The binder covers a mixed surface on its target, a NIPSNAP domain-containing protein from Deltaproteobacteria bacterium RBG_16_71_12. Helices bearing nonpolar and acidic side chains lie beside the edge of a β-sheet, and the 93-residue minibinder meets them with its second helix, its second strand and the adjoining loops. All structures and binding outcomes here are computed predictions, not measurements.

Target sequence: MYLITRTATLKNASITPKALGWAKEIAGYVNKNYPGFDVQVGLEMFGHARVHWSYSAPTLEKLETANAKLIQDQKYWAMIETAKEFWVDGSLKDTIVMVVP

Starting binder: QRVSSFIFEADADDDFAELIWKQILKELPFLNDEQREQIRLVVRFAARNMRAPGSNYEVTFDLADGGLRIRFIVDREDDKARIRVEVYPWDRR

A model of the two together, with the target as the first chain:
């Protein structure tokens, strides 16, 4: 089991409701059109204004296969493009960890 | 402390996965077959996301059985990308 967390930092606190709305909208799109992702959205409450998108995959092969399909989705990329105004440039990060029992 | 680091420039239509993978095999000859397969899959994941338009990107992967953390970073400018791969020792404790 692997846990994938994508994070991005808000440009400022005043846009939090709008950015979170967008984060939920894109997670909803992915969950509806690519069953099995089950993306959850979180907001970091202390230290940094970061939004998290979290999901899991049973294997790295299944993760890569699912990602390969999503990356070809032009509507997904159109949604991503609208997000540039919310996030600090260069703050987008993915972390992939193996879940240990 | 960093075990290895390499940087290269790539054009927008280059195969990022192939470029990164070739360099990983050169820089990390000590990886076993299982570690190589795990890293190969993560490289493909990273390379696909690095081709996304409009932003810089980073992915981090912890290779539990090898005690290594690998970071893949891309900085995009115009039609070029500067790709950096950093390898660190990693201790779960």
């Amino acid at each position: 089991m692997y846990l994938i967390t994508r994070t991005a930092t808000l440009k400022n606190a005043s846009i939090t409701p709008k950015a979170l709305g967008w984060a939920k909208e894109i997670a909803g799109y992915v969950n509806k059109n690519y069953p099995g992702f089950d993306v959850q959205v979180g907001l970091e409450m202390f230290g940094h204004a970061r939004v998290h998108w979290s999901y899991s995959a049973p294997t790295l092969e299944k993760l890569e296969t699912a990602n390969a399909k999503l990356i070809q989705d032009q509507k997904y990329w159109a949604m991503i493009e609208t997000a540039k105004e919310f996030w600090v440039d260069g703050s987008l990060k993915d972390t992939i960890v193996m879940v240990v029992p | 402390q960093r075990v290895s680091s390499f940087i290269f420039e790539a054009d927008a239509d280059d195969d990022f996965a192939e470029l990164i993978w070739k360099q990983i095999l050169k820089e990390l000859p000590f990886l076993n077959d299982e570690q190589r397969e795990q890293i190969r899959l993560v490289v493909r994941f990273a390379a696909r996301n690095m081709r996304a338009p409009g932003s810089n990107y980073e992915v981090t992967f912890d290779l539990a059985d090898g005690g290594l953390r690998i970071r893949f970073i891309v900085d995009r400018e115009d039609d070029k990308a500067r790709i950096r791969v950093e390898v660190y020792p990693w201790d779960r404790r």

Each candidate makes one substitution in the reference, the best binder so far. The starting design is the first reference.

## Candidate 1: p.Asn49Leu

With p.Asn49Leu, predicted binding comes out weaker than for the reference. Asn49, on the binder's helix, hydrogen-bonds to target Arg6 and Asn67. Leucine is similar in size but only grazes target Arg6 and Asp94, so the missing polar amide probably explains the loss.

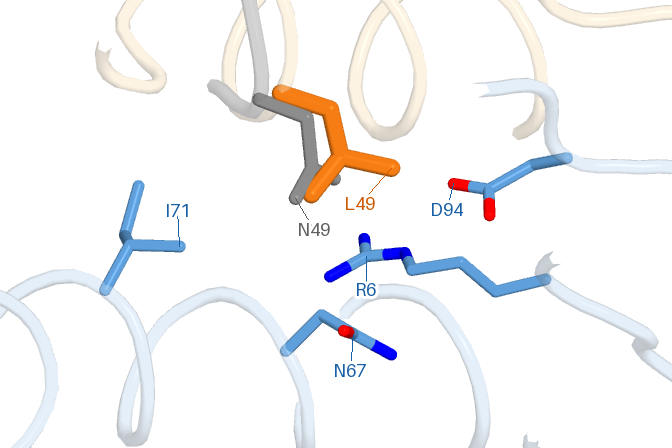
p.Asn49Leu, with the old side chain gray, the new one orange, and target Arg6, Asn67, Ile71 and Asp94 blue. Only one of the repeated predictions is pictured each time, with dashes for its possible hydrogen bonds; some don't hold up in repeat predictions, and the text doesn't count them.

## Candidate 2: p.Phe45Arg

For p.Phe45Arg, the prediction is greatly weakened binding. The binder's helical Phe45 rests against target Leu63, Asn67, Asp94 and Ile96. With arginine, no reliable bound arrangement emerges, plausibly because a flexible, charged chain cannot replace a ring in this partly nonpolar site.

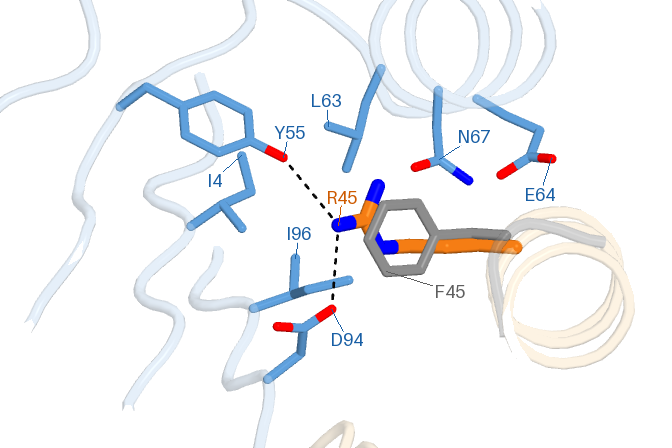
p.Phe45Arg, shown with target Leu63, Asn67, Asp94 and Ile96.

## Candidate 3: p.Phe61Met

Placing p.Phe61Met on the binder's strand sends predicted binding down. Methionine touches target Leu60 and Ile96 as phenylalanine does, although binder Val42 loses its contact with Leu60. A flat, rigid ring may support this cluster better than a flexible chain.

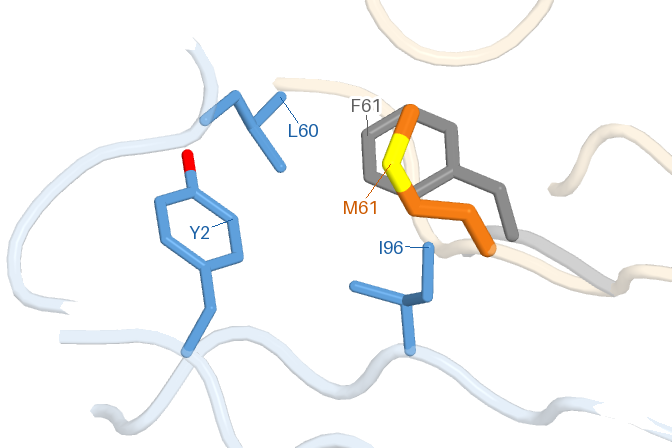
p.Phe61Met beside target Tyr2, Leu60 and Ile96.

## Candidate 4: p.Tyr57Leu

With p.Tyr57Leu, modelled binding is far weaker than for the reference. Tyr57, on the binder's strand, lies against target Leu92 and Asp94 and hydrogen-bonds to the latter. The leucine variant cannot be placed with confidence. Ring and hydroxyl disappear together, so either or both may matter.

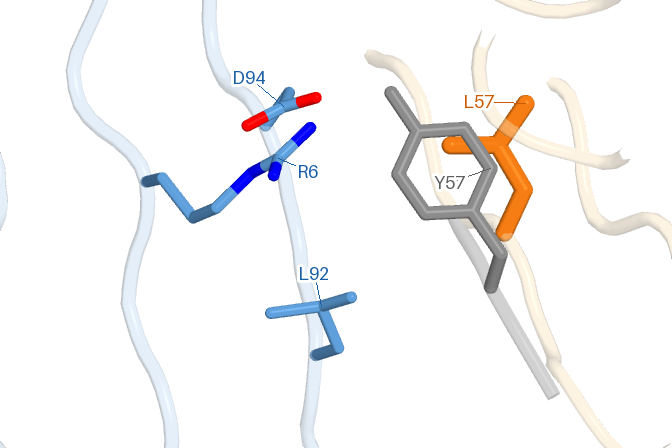
p.Tyr57Leu overlaid on the reference pose, with target Arg6, Leu92 and Asp94.

## Candidate 5: p.Gln38Ile

The computed call on p.Gln38Ile is sharply weakened binding. Gln38, on the binder's helix, contacts target Leu60, while the variant yields no dependable complex. Isoleucine might seem a natural partner for leucine, and the contacts do not explain the result.

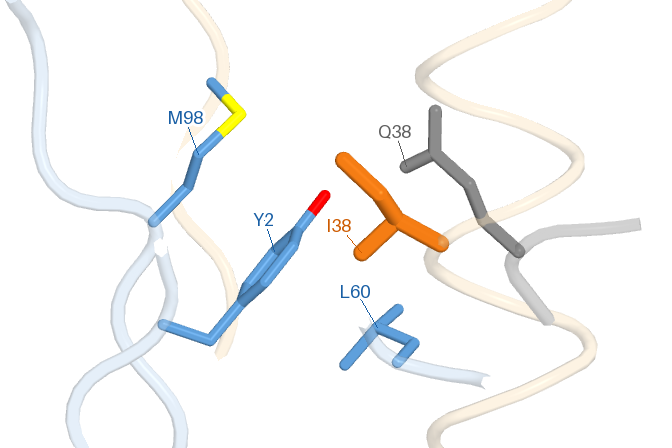
p.Gln38Ile, shown with target Tyr2, Leu60 and Met98.

## Candidate 6: p.Leu41Ala

On the binder's helix, p.Leu41Ala lowers expected binding. Leucine spans target Leu60 and Glu61, whereas alanine reaches only Leu60. Binder Asn49 also loses its hydrogen bond to target Asn67, suggesting that leucine's bulk helps seat the helix.

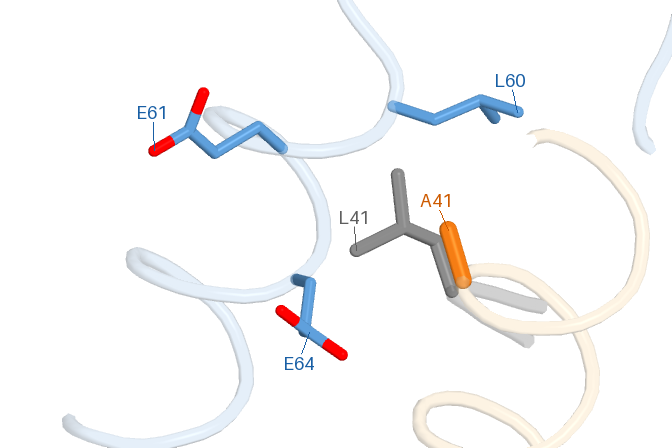
p.Leu41Ala facing target Leu60, Glu61 and Glu64.

## Candidate 7: p.Phe61Tyr

With p.Phe61Tyr, predicted binding is about equal to that of the reference. Tyrosine keeps the contacts with target Leu60 and Ile96 and adds Tyr2, while binder Val59 slips off Ile96. This fits a preference for an aromatic ring here, and phenylalanine stays.

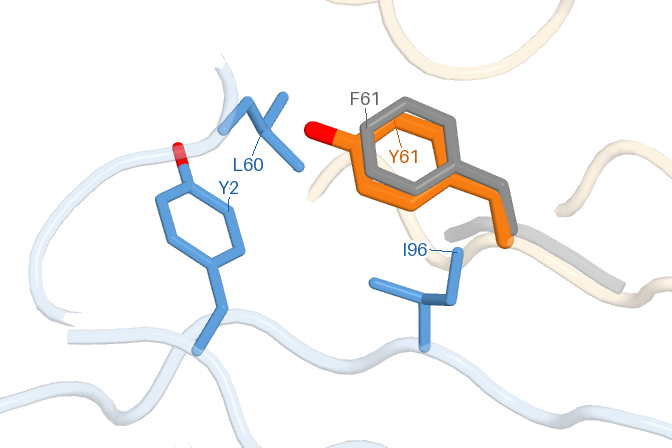
p.Phe61Tyr near target Tyr2, Leu60 and Ile96.

## Candidate 8: p.Ala52Phe

For p.Ala52Phe, the prediction is essentially unchanged binding. Ala52, in the binder loop between helix and strand, touches only target Trp77. Phenylalanine also reaches target Arg6, Ile80 and Leu92, yet the wider contact brings no clear benefit, and the substitution is not kept.

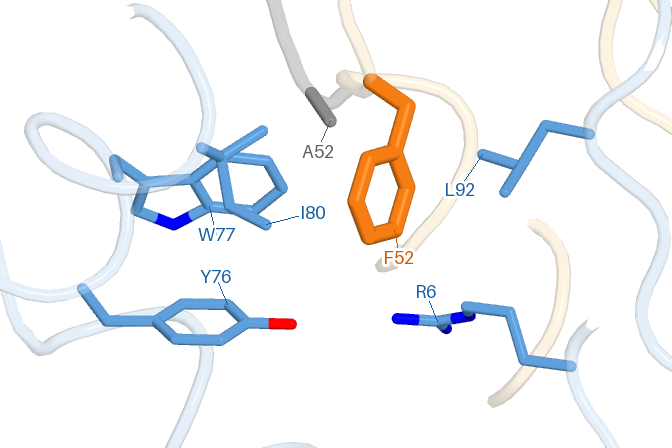
p.Ala52Phe among target Arg6, Tyr76, Trp77, Ile80 and Leu92.

## Candidate 9: p.Val42Trp

Introducing p.Val42Trp into the binder's helix drives predicted binding far down. Valine sits against target Leu60, and with tryptophan the binder's placement becomes uncertain. The large indole probably overfills a space suited to a compact side chain.

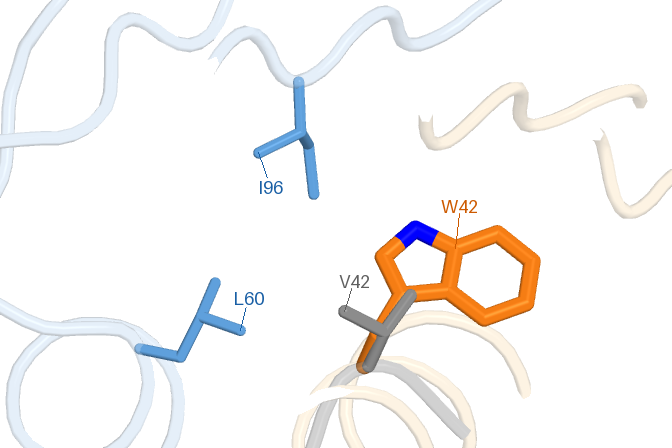
p.Val42Trp, shown with target Leu60 and Ile96.

## Candidate 10: p.Arg44Ala

With p.Arg44Ala, computed binding comes out weaker. Arg44, on the binder's helix, forms a salt bridge with target Glu64. Alanine still touches that glutamate but cannot pair with its charge, which is the likely cost.

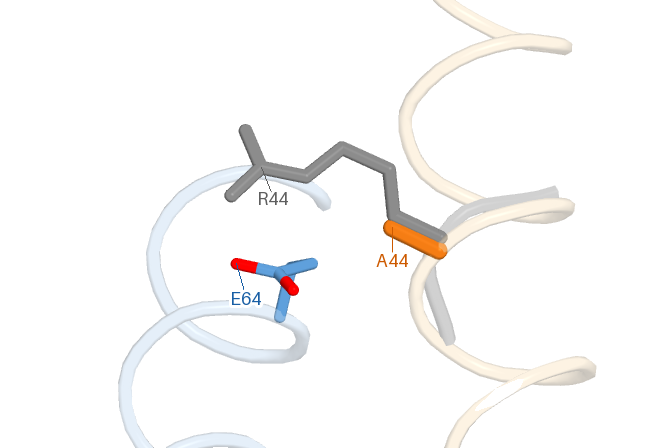
p.Arg44Ala opposite target Glu64.

## Candidate 11: p.Glu58Asp

The modelled call on p.Glu58Asp is weakened binding. Binder Glu58 makes backbone hydrogen bonds with target Leu92 and Asp94 and leans on Lys93. Aspartate keeps the charge but loses the Leu92 bond, and binder Ala52 and Pro53 leave target Trp77. Its lower preference for strands may disturb the pairing.

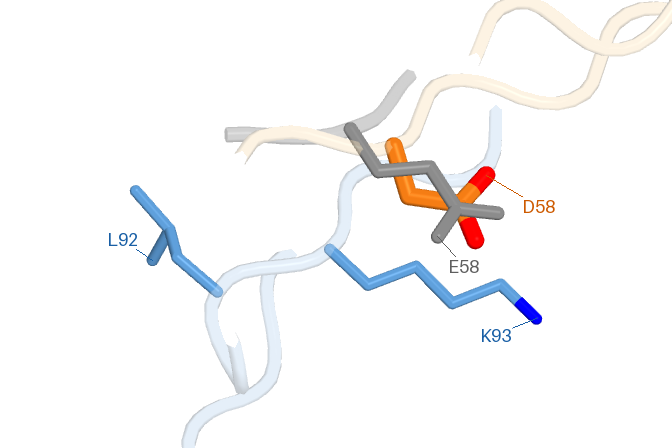
p.Glu58Asp alongside target Leu92 and Lys93.

## Candidate 12: p.Ala52Met

In the binder's loop, p.Ala52Met raises predicted binding, and this candidate becomes the reference. Methionine extends alanine's contact with target Trp77 to Arg6, Ile80 and Leu92. Nearby, binder Pro53 shifts from Trp77 to Ile80, and the backbone of binder Ser55 hydrogen-bonds to target Asp89.

Phenylalanine reaches the same residues without a gain, so contacts alone do not separate the two. Methionine's flexibility may let it fill the site with less strain.

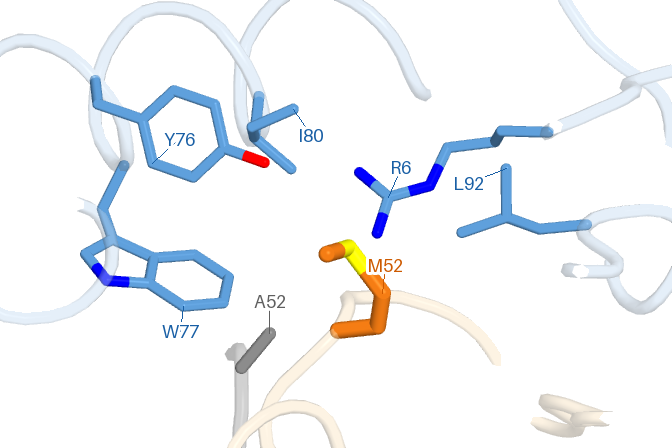
p.Ala52Met among target Arg6, Tyr76, Trp77, Ile80 and Leu92.

## Candidate 13: p.Val42Gln

With p.Val42Gln, expected binding is weaker than for the new reference. Glutamine preserves the contact with target Leu60, but binder Phe61 loses its own. Together with the tryptophan result, this suggests that a longer side chain crowds the nonpolar cluster.

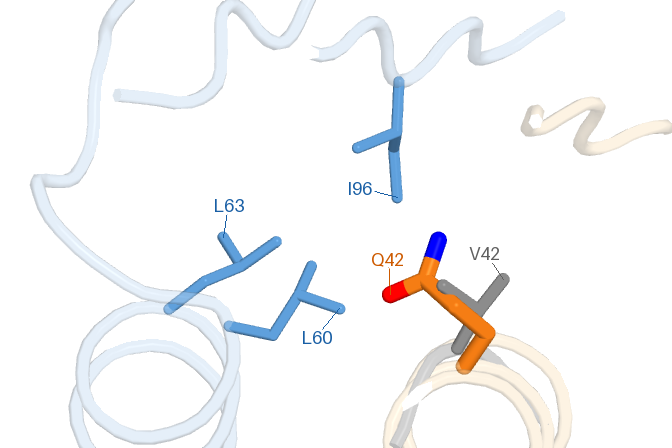
p.Val42Gln near target Leu60, Leu63 and Ile96.

## Candidate 14: p.Phe61Asp

For p.Phe61Asp, the prediction is much weaker binding. Phenylalanine bridges target Leu60 and Ile96, whereas aspartate touches only Ile96. Putting a charge against nonpolar side chains probably adds to the cost of removing the ring, which would explain a larger drop than with methionine.

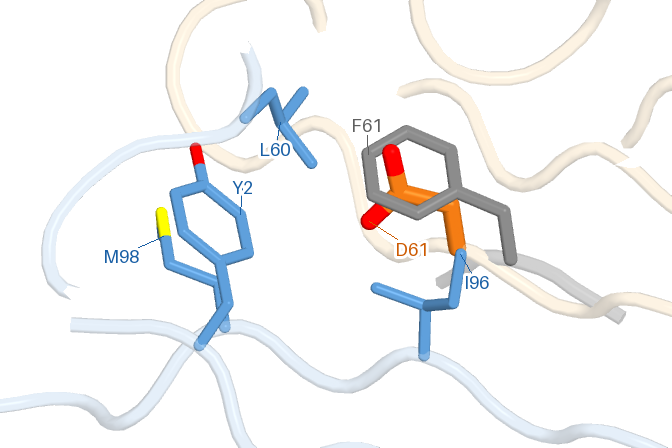
p.Phe61Asp with target Tyr2, Leu60, Ile96 and Met98.

## Candidate 15: p.Arg51Leu

On the binder's loop, p.Arg51Leu brings modelled binding down. In the current reference, arginine lies against target Trp77, which leucine hardly reaches. The hydrogen bond from binder Ser55 to target Asp89 also goes. Arginine's length, and perhaps its charge's attraction to the aromatic ring, may steady the loop.

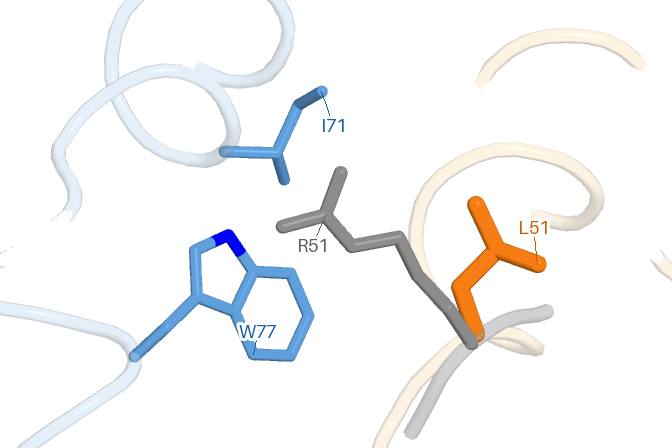
p.Arg51Leu beside target Ile71 and Trp77.

## Candidate 16: p.Ala64Pro

With p.Ala64Pro, predicted binding comes out stronger, and proline joins Met52 in the reference. Just past the binder's strand, alanine only brushes target Met98, while proline settles against both Met98 and Tyr2. Its ring adds nonpolar surface and restricts the backbone, and either could help.

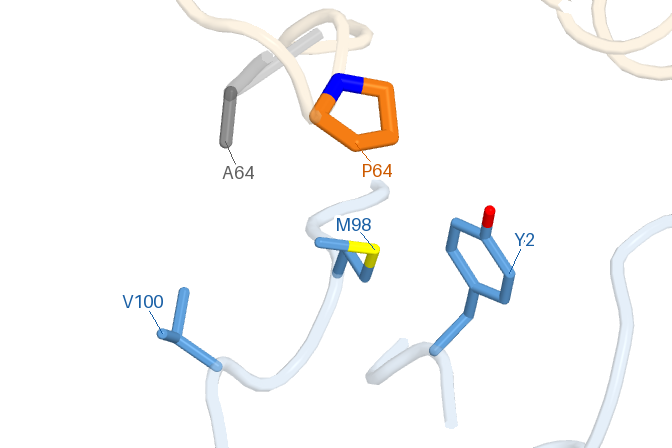
p.Ala64Pro near target Tyr2, Met98 and Val100.

## Candidate 17: p.Glu58Gln

The computed call on p.Glu58Gln is roughly unchanged binding, so glutamate stays. Glutamine retains the contact with target Lys93 and the backbone bond to Asp94. It restores the bond to target Leu92, absent in this reference, while binder Asp62 loses its bond to target Ile96. Set beside the aspartate result, this suggests that length matters more than charge here.

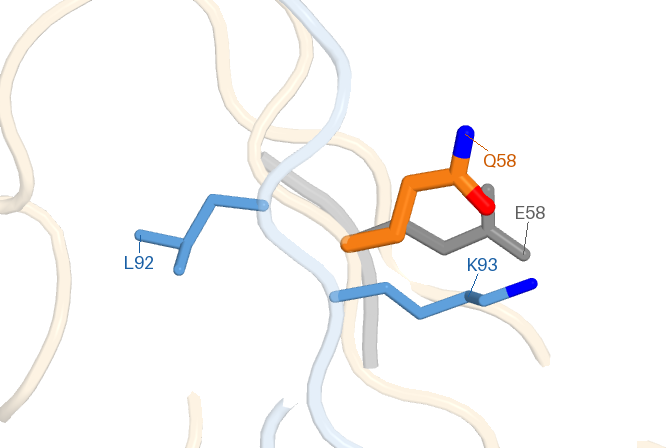
p.Glu58Gln alongside target Leu92 and Lys93.

## Candidate 18: p.Asp62Val

On the binder's strand, p.Asp62Val moves expected binding up, and it is carried forward. Both residues pair with the backbone of target Ile96 and touch Val97. The gains appear next door, where binder Phe61 reaches target Tyr2 and binder Leu63 meets target Met98, although binder Val59 leaves target Asp94. Valine favors strand geometry and may align this segment better.

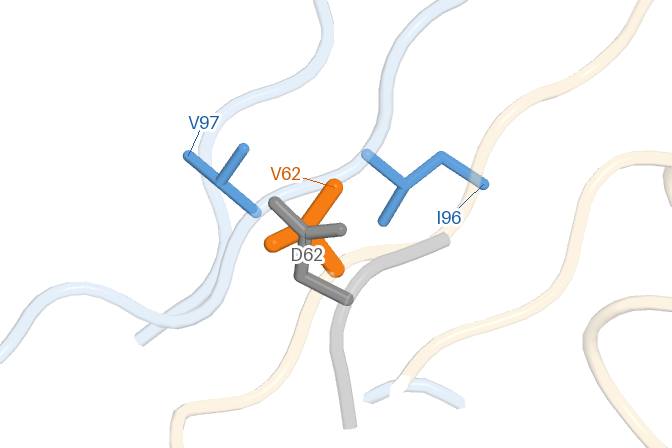
p.Asp62Val across from target Ile96 and Val97.

## Candidate 19: p.Phe45Tyr

With p.Phe45Tyr, modelled binding is weaker than for the reference. Tyrosine keeps phenylalanine's partners, adds target Ile4 and hydrogen-bonds to target Asp94. However, binder Phe61 and Leu63 lose their newly gained contacts. Accommodating the hydroxyl may shift the binder enough to outweigh the extra bond.

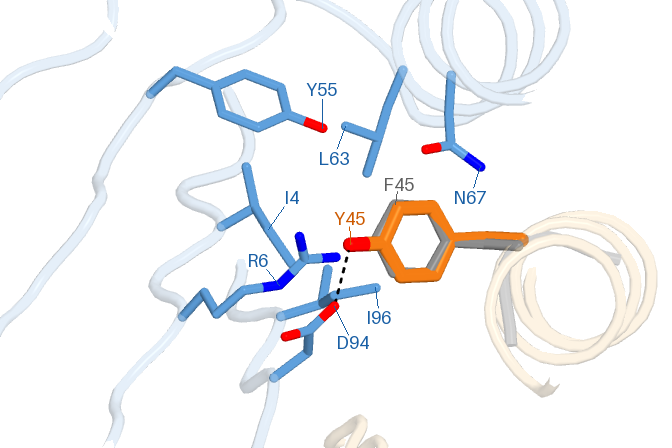
p.Phe45Tyr among target Ile4, Leu63, Asn67, Asp94 and Ile96.

## What the predictions favor

The best design is candidate 18, which combines p.Ala52Met, p.Ala64Pro and p.Asp62Val. Its interface is confidently modelled, and its predicted binding is far better than that of the starting design.

Final binder: QRVSSFIFEADADDDFAELIWKQILKELPFLNDEQREQIRLVVRFAARNMRMPGSNYEVTFVLPDGGLRIRFIVDREDDKARIRVEVYPWDRR

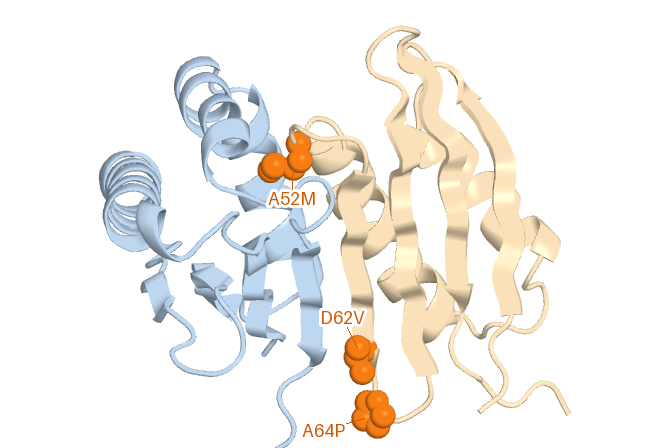
The final complex, with the target pale blue, the binder pale orange and the substituted side chains as orange spheres.

On the binder's helix, the predictions favor phenylalanine at 45, compact valine at 42, and Gln38 and Leu41 against target Leu60. They also favor matched polar groups: a positive charge at 44 for target Glu64, and an amide at 49 for target Arg6 and Asn67. In the following binder loop, they prefer long, flexible side chains around target Trp77, with arginine at 51 and methionine at 52.

Along the target's sheet edge, they favor backbone pairing supported by binder Tyr57, glutamate or glutamine at 58, an aromatic ring at 61, valine at 62 and proline at 64. The substitutions most worth avoiding, judged by predicted losses, put a charge at 45 or 61, great bulk at 42, leucine at 57 or isoleucine at 38.